# An antibody Fv against a PqqD family chaperone

The target, a lasso peptide biosynthesis PqqD family chaperone from Paenibacillus, poses a problem of mixed chemistry. Its helices set nonpolar side chains beside arginines and carboxylates, and an adjoining loop exposes backbone groups. A binder must cover this surface while compensating the polar groups for the water they lose.

Target sequence: MIAALTLDSCVRQGEEHLASDIEGEKVLLHTGTYAYYNLGDIGGDIWSRLEGAATVRQVVDALMIDYAVERPECERRVLDFLEQLREQGLIRVEA

Starting Fv, heavy chain (HC) and light chain (LC): VH: EVQLVQSGPELKKPGASVKVSCKASGYTFTSYNINWVRQAPGQGLEWMGWIVTSTGEPTYADDFKGRFVFSLDTSVSTAYLQISSLKAEDTAVYYCERGYPYDNWGQGTLVTVSS VL: DIQVTQSPSSLSASVGDRVTITCITSTDFFFRLNWYQQKPGKVPKLLISGATTLEPGVPSRFSGSGSGTDFTLTISSLQPEDVATYYCLQEQIFTDTFGQGTKVEIK

Structure prediction before any mutation:
């Protein structure tokens, strides 16, 4: 049973990836599945903040400084994005 | 009850400006983004962007960076869309929408640009 | 960059038919896919959020499915009041993209 991410969940990049920056957008290859992901500009920003472990709340706080979005919308979209990265094996939850 | 009530239809000549209003009620106006969506006659929906109602800061979709300006008057819980240098191709219905936590659409405002 | 393609662009079906509308996103990573209904002369209405979650008051004949880049809206038994144009919306981080729409008619 895998618990849903919350604002207090601590996450970081997994180790099975290759990343490149193409015209300001982050593109990932998962080395285990061979799937490609274009995370885009903002998704790439989130990804880079996970090089070290961070809580979802910390990621949201940082994005609220740089981007025009209301906090409830930011929280919803960041949680959705991180859940999908976890589903694809690109990030992991830390204790 | 959440409501978004938009201003009435506009008929304009090319080169003019128009300002569409969207008055919100039934919730805390400054807690949620207001989206703007365009629909040209017989065409699909286009997301134009949103405005952060707590700060007035807009986010525009790429095709709408320029002549389209989002603004607010929080004292009357109202969002505005201003279109400058109107072109015939701006003829459309313009909707305001609050998509979170539950979807609510304004009734739409027809802007017609003709010579 | 991000493309959201619906198919078919229009369809005509009989009352009681099963109707399937497909939304294909580009190969880019996505966050949520939503489905909207717009009846003639009316404002759009959210039917399904997060690919599969029916919004309150939406009849159970509507269902959504799919993941990754391929998503489907299904009407299990088409009713006369379902005549509308249906749009998918792909949410990204702080940007949204509508599909082109699928017009559904009764023949």
């Amino acid at each position: 049973m895998i618990a849903a991410l919350t604002l207090d969940s601590c996450v970081r990049q997994g180790e099975e990836h290759l990343a490149s920056d193409i015209e300001g957008e982050k593109v990932l290859l998962h080395t285990g599945t061979y799937a490609y992901y274009n995370l885009g500009d903002i998704g790439g920003d989130i990804w880079s903040r996970l090089e070290g472990a961070a809580t979802v709340r910390q990621v949201v706080d940082a994005l609220m400084i740089d981007y025009a979005v209301e906090r409830p919308e930011c929280e919803r979209r960041v949680l959705d994005f991180l859940e999908q990265l976890r589903e694809q094996g690109l990030i992991r939850v830390e204790a | 009850e959440v409501q978004l009530v938009q201003s009435g239809p506009e008929l304009k000549k090319p080169g003019a400006s128009v300002k569409v209003s969207c008055k919100a009620s039934g919730y805390t106006f400054t807690s949620y983004n207001i989206n703007w969506v365009r629909q040209a006659p017989g065409q699909g929906l286009e997301w134009m962007g949103w405005i952060v109602t707590s700060t007035g800061e807009p986010t525009y979709a790429d095709d709408f960076k320029g002549r389209f300006v989002f603004s607010l008057d929080t004292s009357v819980s109202t969002a505005y869309l201003q279109i400058s240098s109107l072109k015939a191709e701006d003829t459309a219905v313009y909707y305001c929408e609050r998509g979170y936590p539950y979807d609510n659409w304004g009734q739409g405002t027809l802007v017609t640009v003709s010579s | 960059d991000i493309q959201v393609t619906q198919s078919p662009s229009s369809l005509s079906a009989s009352v009681g038919d099963r109707v399937t509308i497909t939304c294909i996103t580009s190969t880019d990573f996505f966050f949520r896919l939503n489905w909207y209904q717009q009846k003639p002369g009316k404002v759009p209405k959210l039917l399904i959020s997060g690919a599969t979650t029916l919004e309150p008051g939406v009849p159970s004949r509507f269902s959504g499915s799919g993941s990754g880049t391929d998503f489907t809206l299904t009407i299990s038994s088409l009713q006369p009041e379902d005549v509308a144009t249906y749009y998918c919306l792909q949410e990204q981080i702080f940007t949204d993209t509508f599909g082109q729409g699928t017009k559904v008619e009764i023949k």

Numbering is sequential along each chain rather than by an antibody scheme. All structures here are predictions, and every effect on binding is computed from them, not measured.

## Step 1: LC I93P

This mutation is strongly disfavored by the calculation. In the starting design, the initial baseline, LC Ile93 rests against target Ile42, Ile46 and Phe81. With proline, the Fv cannot be placed reliably. Proline probably reaches less of this hydrophobic patch and may also distort the loop.

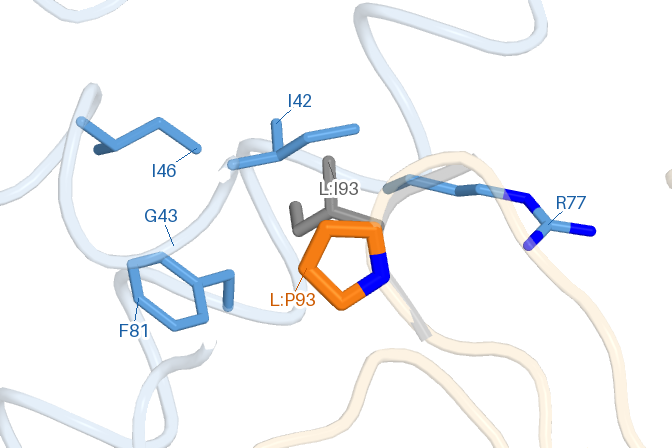
LC I93P overlaid on the baseline pose near target Ile42, Ile46 and Phe81, with the old side chain gray, the new one orange and target residues blue. In every panel, a dashed line is a polar contact in that particular model; the text follows the consensus of the predictions, so the two can differ.

## Step 2: LC F94Y

Adding a hydroxyl is predicted to diminish binding sharply. LC Phe94 lies among target Ile42, Tyr67, Val69, Cys74 and Arg77, whereas the tyrosine variant yields no dependable complex. This largely nonpolar pocket may lack either room or a partner for the hydroxyl.

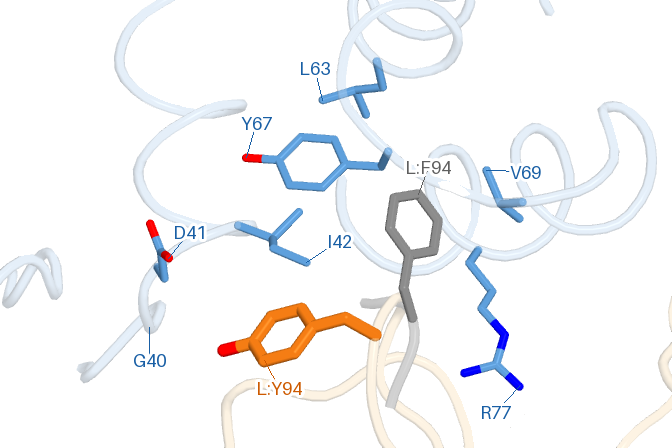
LC F94Y overlaid on the baseline pose, with target Ile42, Tyr67, Val69 and Arg77.

## Step 3: HC W50F + LC F30N

The pair is expected to reduce affinity. HC Trp50 hydrogen-bonds to the backbone of target Ala68 and contacts Val69, Glu73 and Arg77. Phenylalanine, smaller and without a donor, only grazes Ala68, and the bond from HC Thr59 to that backbone also disappears. LC Asn30 retains the backbone bond to target Gln84. The contacts implicate the HC mutation, though it is not tested alone.

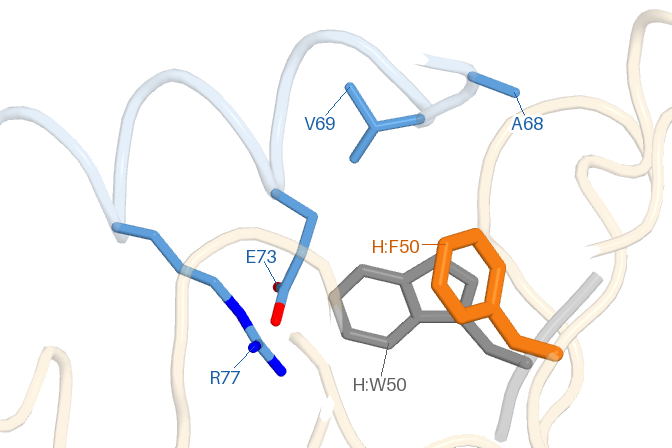
HC W50F beside target Ala68, Val69, Glu73 and Arg77.

## Step 4: LC E91Y

The calculation disfavors this replacement. LC Glu91 forms salt bridges with target Arg76 and Arg77, while tyrosine finds no stable contact, and several HC contacts rearrange. The bridges apparently outweigh any repulsion from nearby target Glu73 and Asp80.

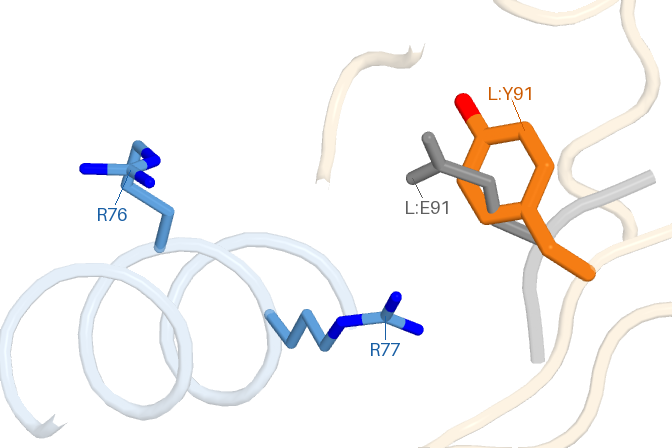
LC E91Y with target Arg76 and Arg77.

## Step 5: HC Y32R+N33D

Together these mutations are predicted to diminish binding. HC Arg32 touches target Pro72 as tyrosine does, but HC Tyr100 loses its contact there. HC Asp33 preserves the hydrogen bond to the backbone of target Glu70, yet brings two negative charges together, a plausible source of the penalty.

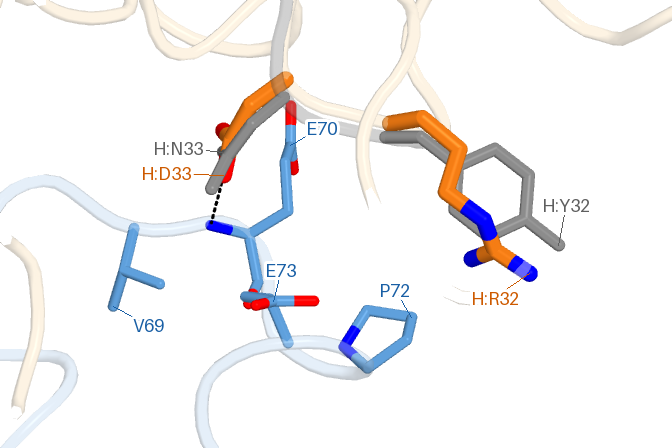
HC Y32R+N33D near target Glu70, Pro72 and Glu73.

## Step 6: HC T53R+S54I

A large reduction in affinity is expected. HC Thr53 and Ser54 each hold target Glu70 through both backbone and side-chain hydrogen bonds. The variant has no trustworthy pose, perhaps because two bulkier residues without hydroxyls dismantle this carboxylate cradle.

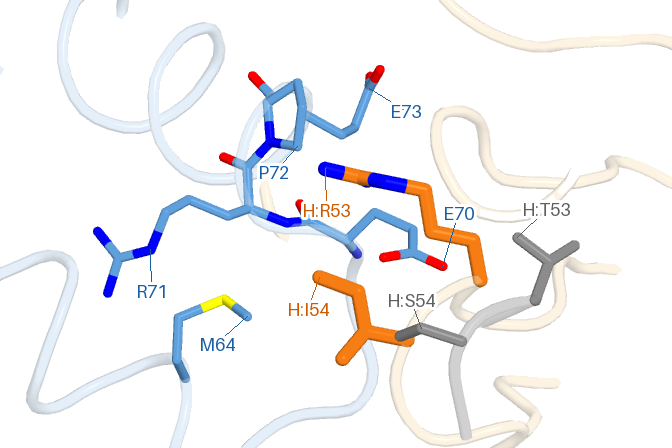
HC T53R+S54I overlaid on the baseline pose, with target Glu70, Arg71 and Pro72.

## Step 7: LC Q92D

Predicted binding is essentially unchanged, and the baseline keeps glutamine. Either residue bonds to target Arg77 through its own backbone, which may explain the tolerance. The bond between HC Thr59 and target Ala68 is lost without evident net cost.

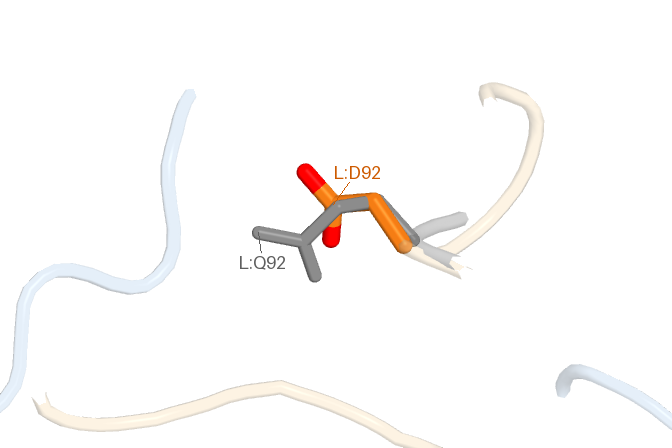
LC Q92D, with no target residue close enough to be drawn.

## Step 8: HC Y100V + LC F31M

The calculation is about neutral toward this pair, and neither mutation is kept. HC Tyr100 contacts target Pro72 and Arg76, while valine reaches only Pro72. LC Met31 preserves phenylalanine's packing against target Phe81 but lacks its backbone bond to Gln84. LC Ile93 gains contact with target Arg77, so small losses and gains may cancel.

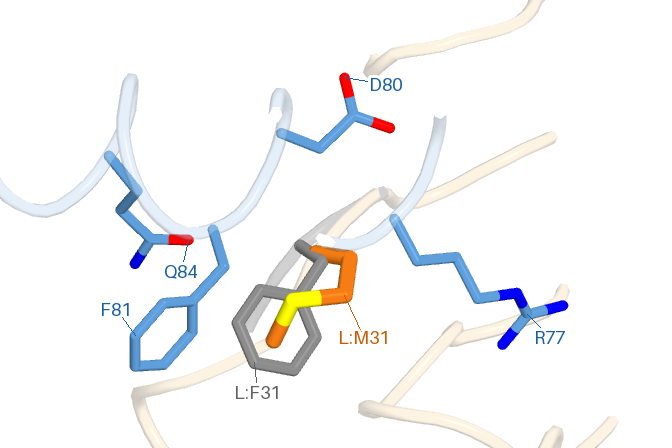
LC F31M with target Arg77, Asp80, Phe81 and Gln84.

## Step 9: LC F29E+R32T

These mutations are predicted to boost binding, and both enter the baseline. LC Phe29 covers target Tyr37, Leu39, Phe81, Gln84 and Leu85. Glutamate instead lies against target Asn38, near the like charge of Glu25. LC Thr32 only brushes target Asp80 and Gln84, giving up arginine's salt bridge to Asp80 but also its proximity to the positive Arg76. These contacts, mostly losses, do not readily explain the gain.

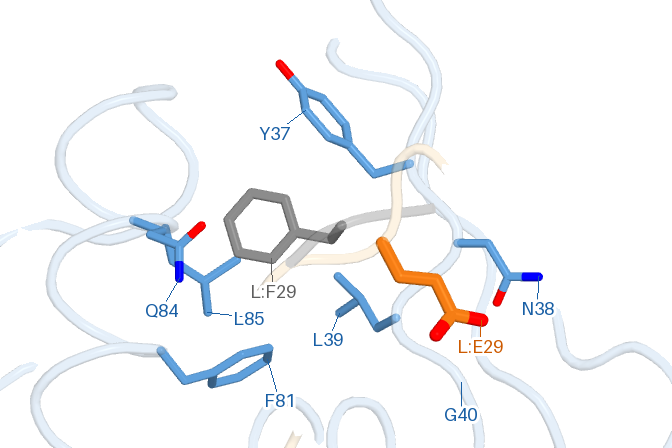
LC F29E among target Tyr37, Asn38, Leu39, Phe81 and Gln84.

## Step 10: LC I93L

The calculation favors leucine, which joins the baseline. Just before this mutation, LC Ile93 touches only target Ile42 and Phe81. Leucine adds Ile46 and Arg77, and its backbone bonds to Arg77. The two side chains are isomers, so the advantage probably comes from shape, with a branch farther from the backbone fitting the patch better.

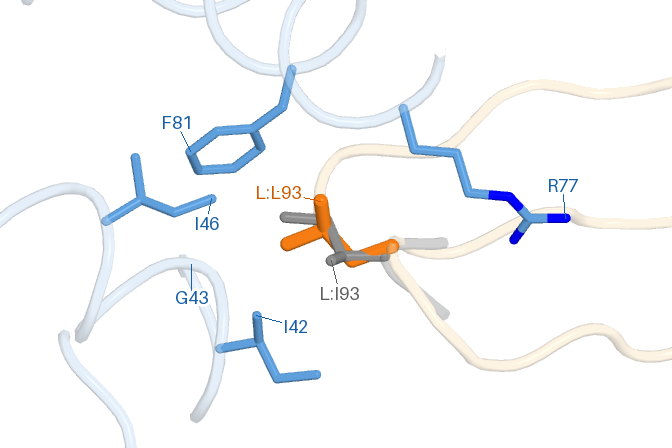
LC I93L against target Ile42, Ile46, Arg77 and Phe81.

## Step 11: HC Y32M + LC F94Y

This combination is expected to reduce affinity greatly. The Fv shifts, and LC Tyr94 retains only target Val69 from the phenylalanine pocket. HC Met32 loses tyrosine's contact with target Pro72 and merely skims Asp80. Contacts from HC Trp50, HC Thr59 and LC Phe30 are also lost, although LC Leu93 gains target Tyr67. Step 2 suggests that F94Y could suffice to cause the decline.

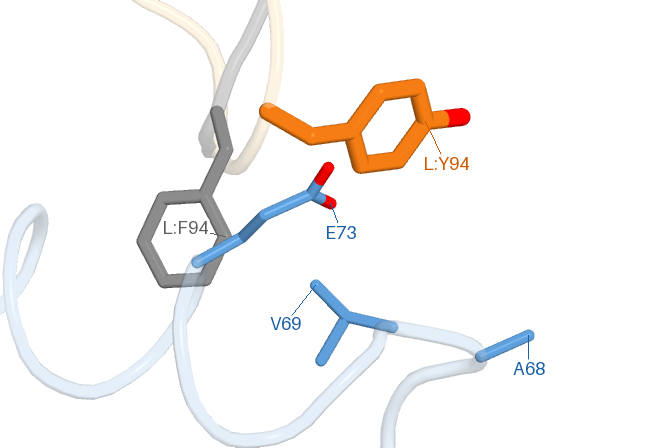
LC F94Y near target Ala68, Val69 and Glu73, with the baseline binder overlaid on the new pose.

## Step 12: HC N33K + LC T32Y

The pair is heavily disfavored by the calculation. In the baseline, HC Asn33 hydrogen-bonds to the backbone of target Glu70, and LC Thr32 now bonds to target Asp80. The larger replacements may disrupt these short polar links, but without a reliable pose the cause remains uncertain.

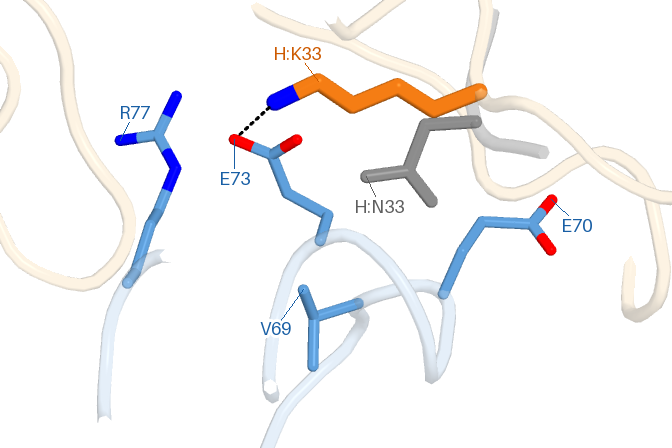
HC N33K with target Val69, Glu70, Glu73 and Arg77.

## Step 13: HC W50Y+Y100R

Diminished binding is predicted. HC Tyr50 maintains the bond to the backbone of target Ala68 but loses tryptophan's packing against Val69, Glu73 and Arg77. HC Arg100 leaves target Pro72 and sets a positive charge against Arg76. Hydrogen bonds from HC Thr59 and LC Leu93 also vanish. Lost packing and repulsion could both contribute.

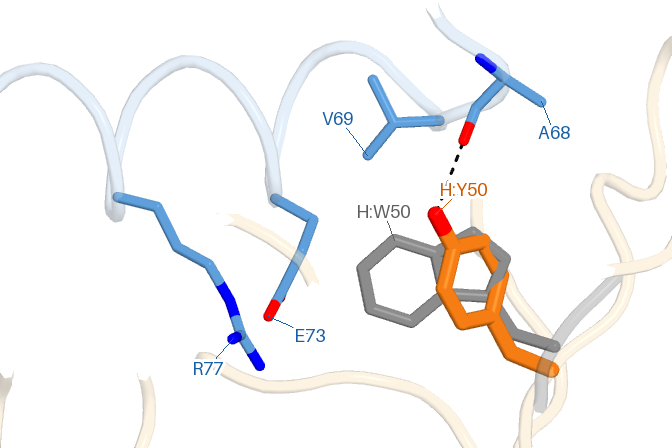
HC W50Y beside target Ala68, Val69, Glu73 and Arg77.

## Step 14: LC T32R+Q92R

The two arginines are expected to enhance affinity and pass into the baseline. LC Arg32, the starting residue, replaces threonine's hydrogen bond to target Asp80 with a salt bridge, despite nearby Arg76. LC Arg92 makes a backbone bond to target Arg77, which Gln92 by this stage scarcely contacts. Either restored interaction may help, and their shares cannot be separated.

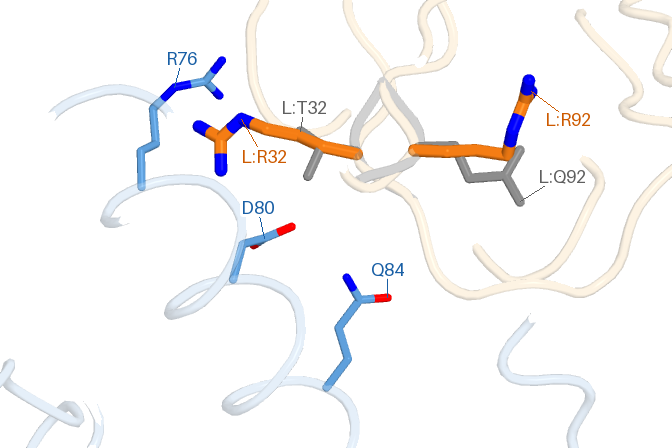
LC T32R+Q92R with target Arg76, Asp80 and Gln84.

## Step 15: LC L93V+F94R

The calculation strongly disfavors these mutations. LC Leu93 and Phe94 together cover nonpolar target residues including Ile42, Ile46, Val69 and Phe81, and the variant has no well-defined binding mode. Valine probably falls short, while arginine would bring charge into a hydrophobic pocket beside target Arg77.

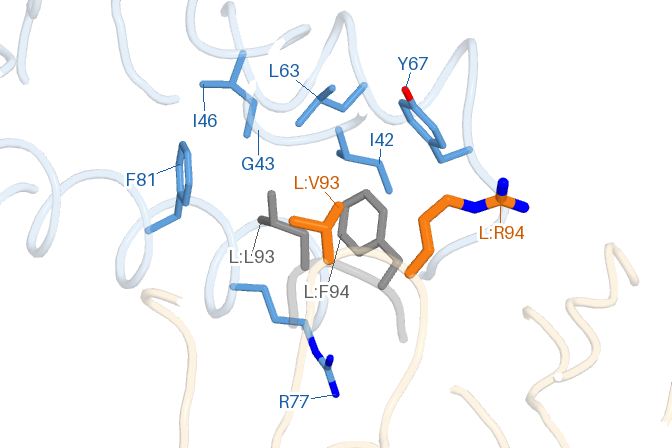
LC L93V+F94R overlaid on the baseline pose, with target Ile42, Ile46, Tyr67, Arg77 and Phe81.

## The resulting design: LC F29E+Q92R+I93L

The best design is the baseline from step 14, predicted to bind far better than the start, with a confidently modelled interface. Its HC is unchanged.

Final sequence: VH: EVQLVQSGPELKKPGASVKVSCKASGYTFTSYNINWVRQAPGQGLEWMGWIVTSTGEPTYADDFKGRFVFSLDTSVSTAYLQISSLKAEDTAVYYCERGYPYDNWGQGTLVTVSS VL: DIQVTQSPSSLSASVGDRVTITCITSTDEFFRLNWYQQKPGKVPKLLISGATTLEPGVPSRFSGSGSGTDFTLTISSLQPEDVATYYCLQERLFTDTFGQGTKVEIK

LC Phe30 now covers target Tyr37, Leu39, Phe81, Gln84, Leu85 and Gln88. It has inherited the patch once occupied by LC Phe29, which may explain why that ring can be spared.

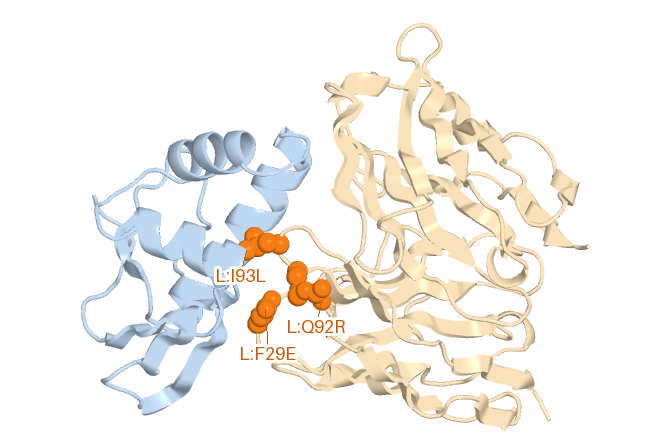
The final complex, with the target pale blue, the binder pale orange and side chains that differ from the start as orange spheres.

## What this target wants from a binder

The predictions favor a closely fitted hydrophobic center: leucine at LC 93 and phenylalanine at LC 94 around target Ile42, with a further aromatic ring, here LC Phe30, over target Tyr37 and Leu39. Complementary charges border this center. LC Glu91 pairs with target Arg76 and Arg77, LC Asp96 with target Arg77, and LC Arg32 with target Asp80. LC 92 interacts through its backbone and appears to accept varied side chains.

On the HC, the predictions favor tryptophan at 50, which combines packing with a hydrogen bond, and small neutral polar residues at 33, 53 and 54 around target Glu70. They argue against proline at LC 93, a hydroxyl or charge at LC 94, and loss of the acid at LC 91. On the less direct evidence of paired mutations, they also disfavor smaller rings at HC 50 and added bulk or negative charge beside target Glu70.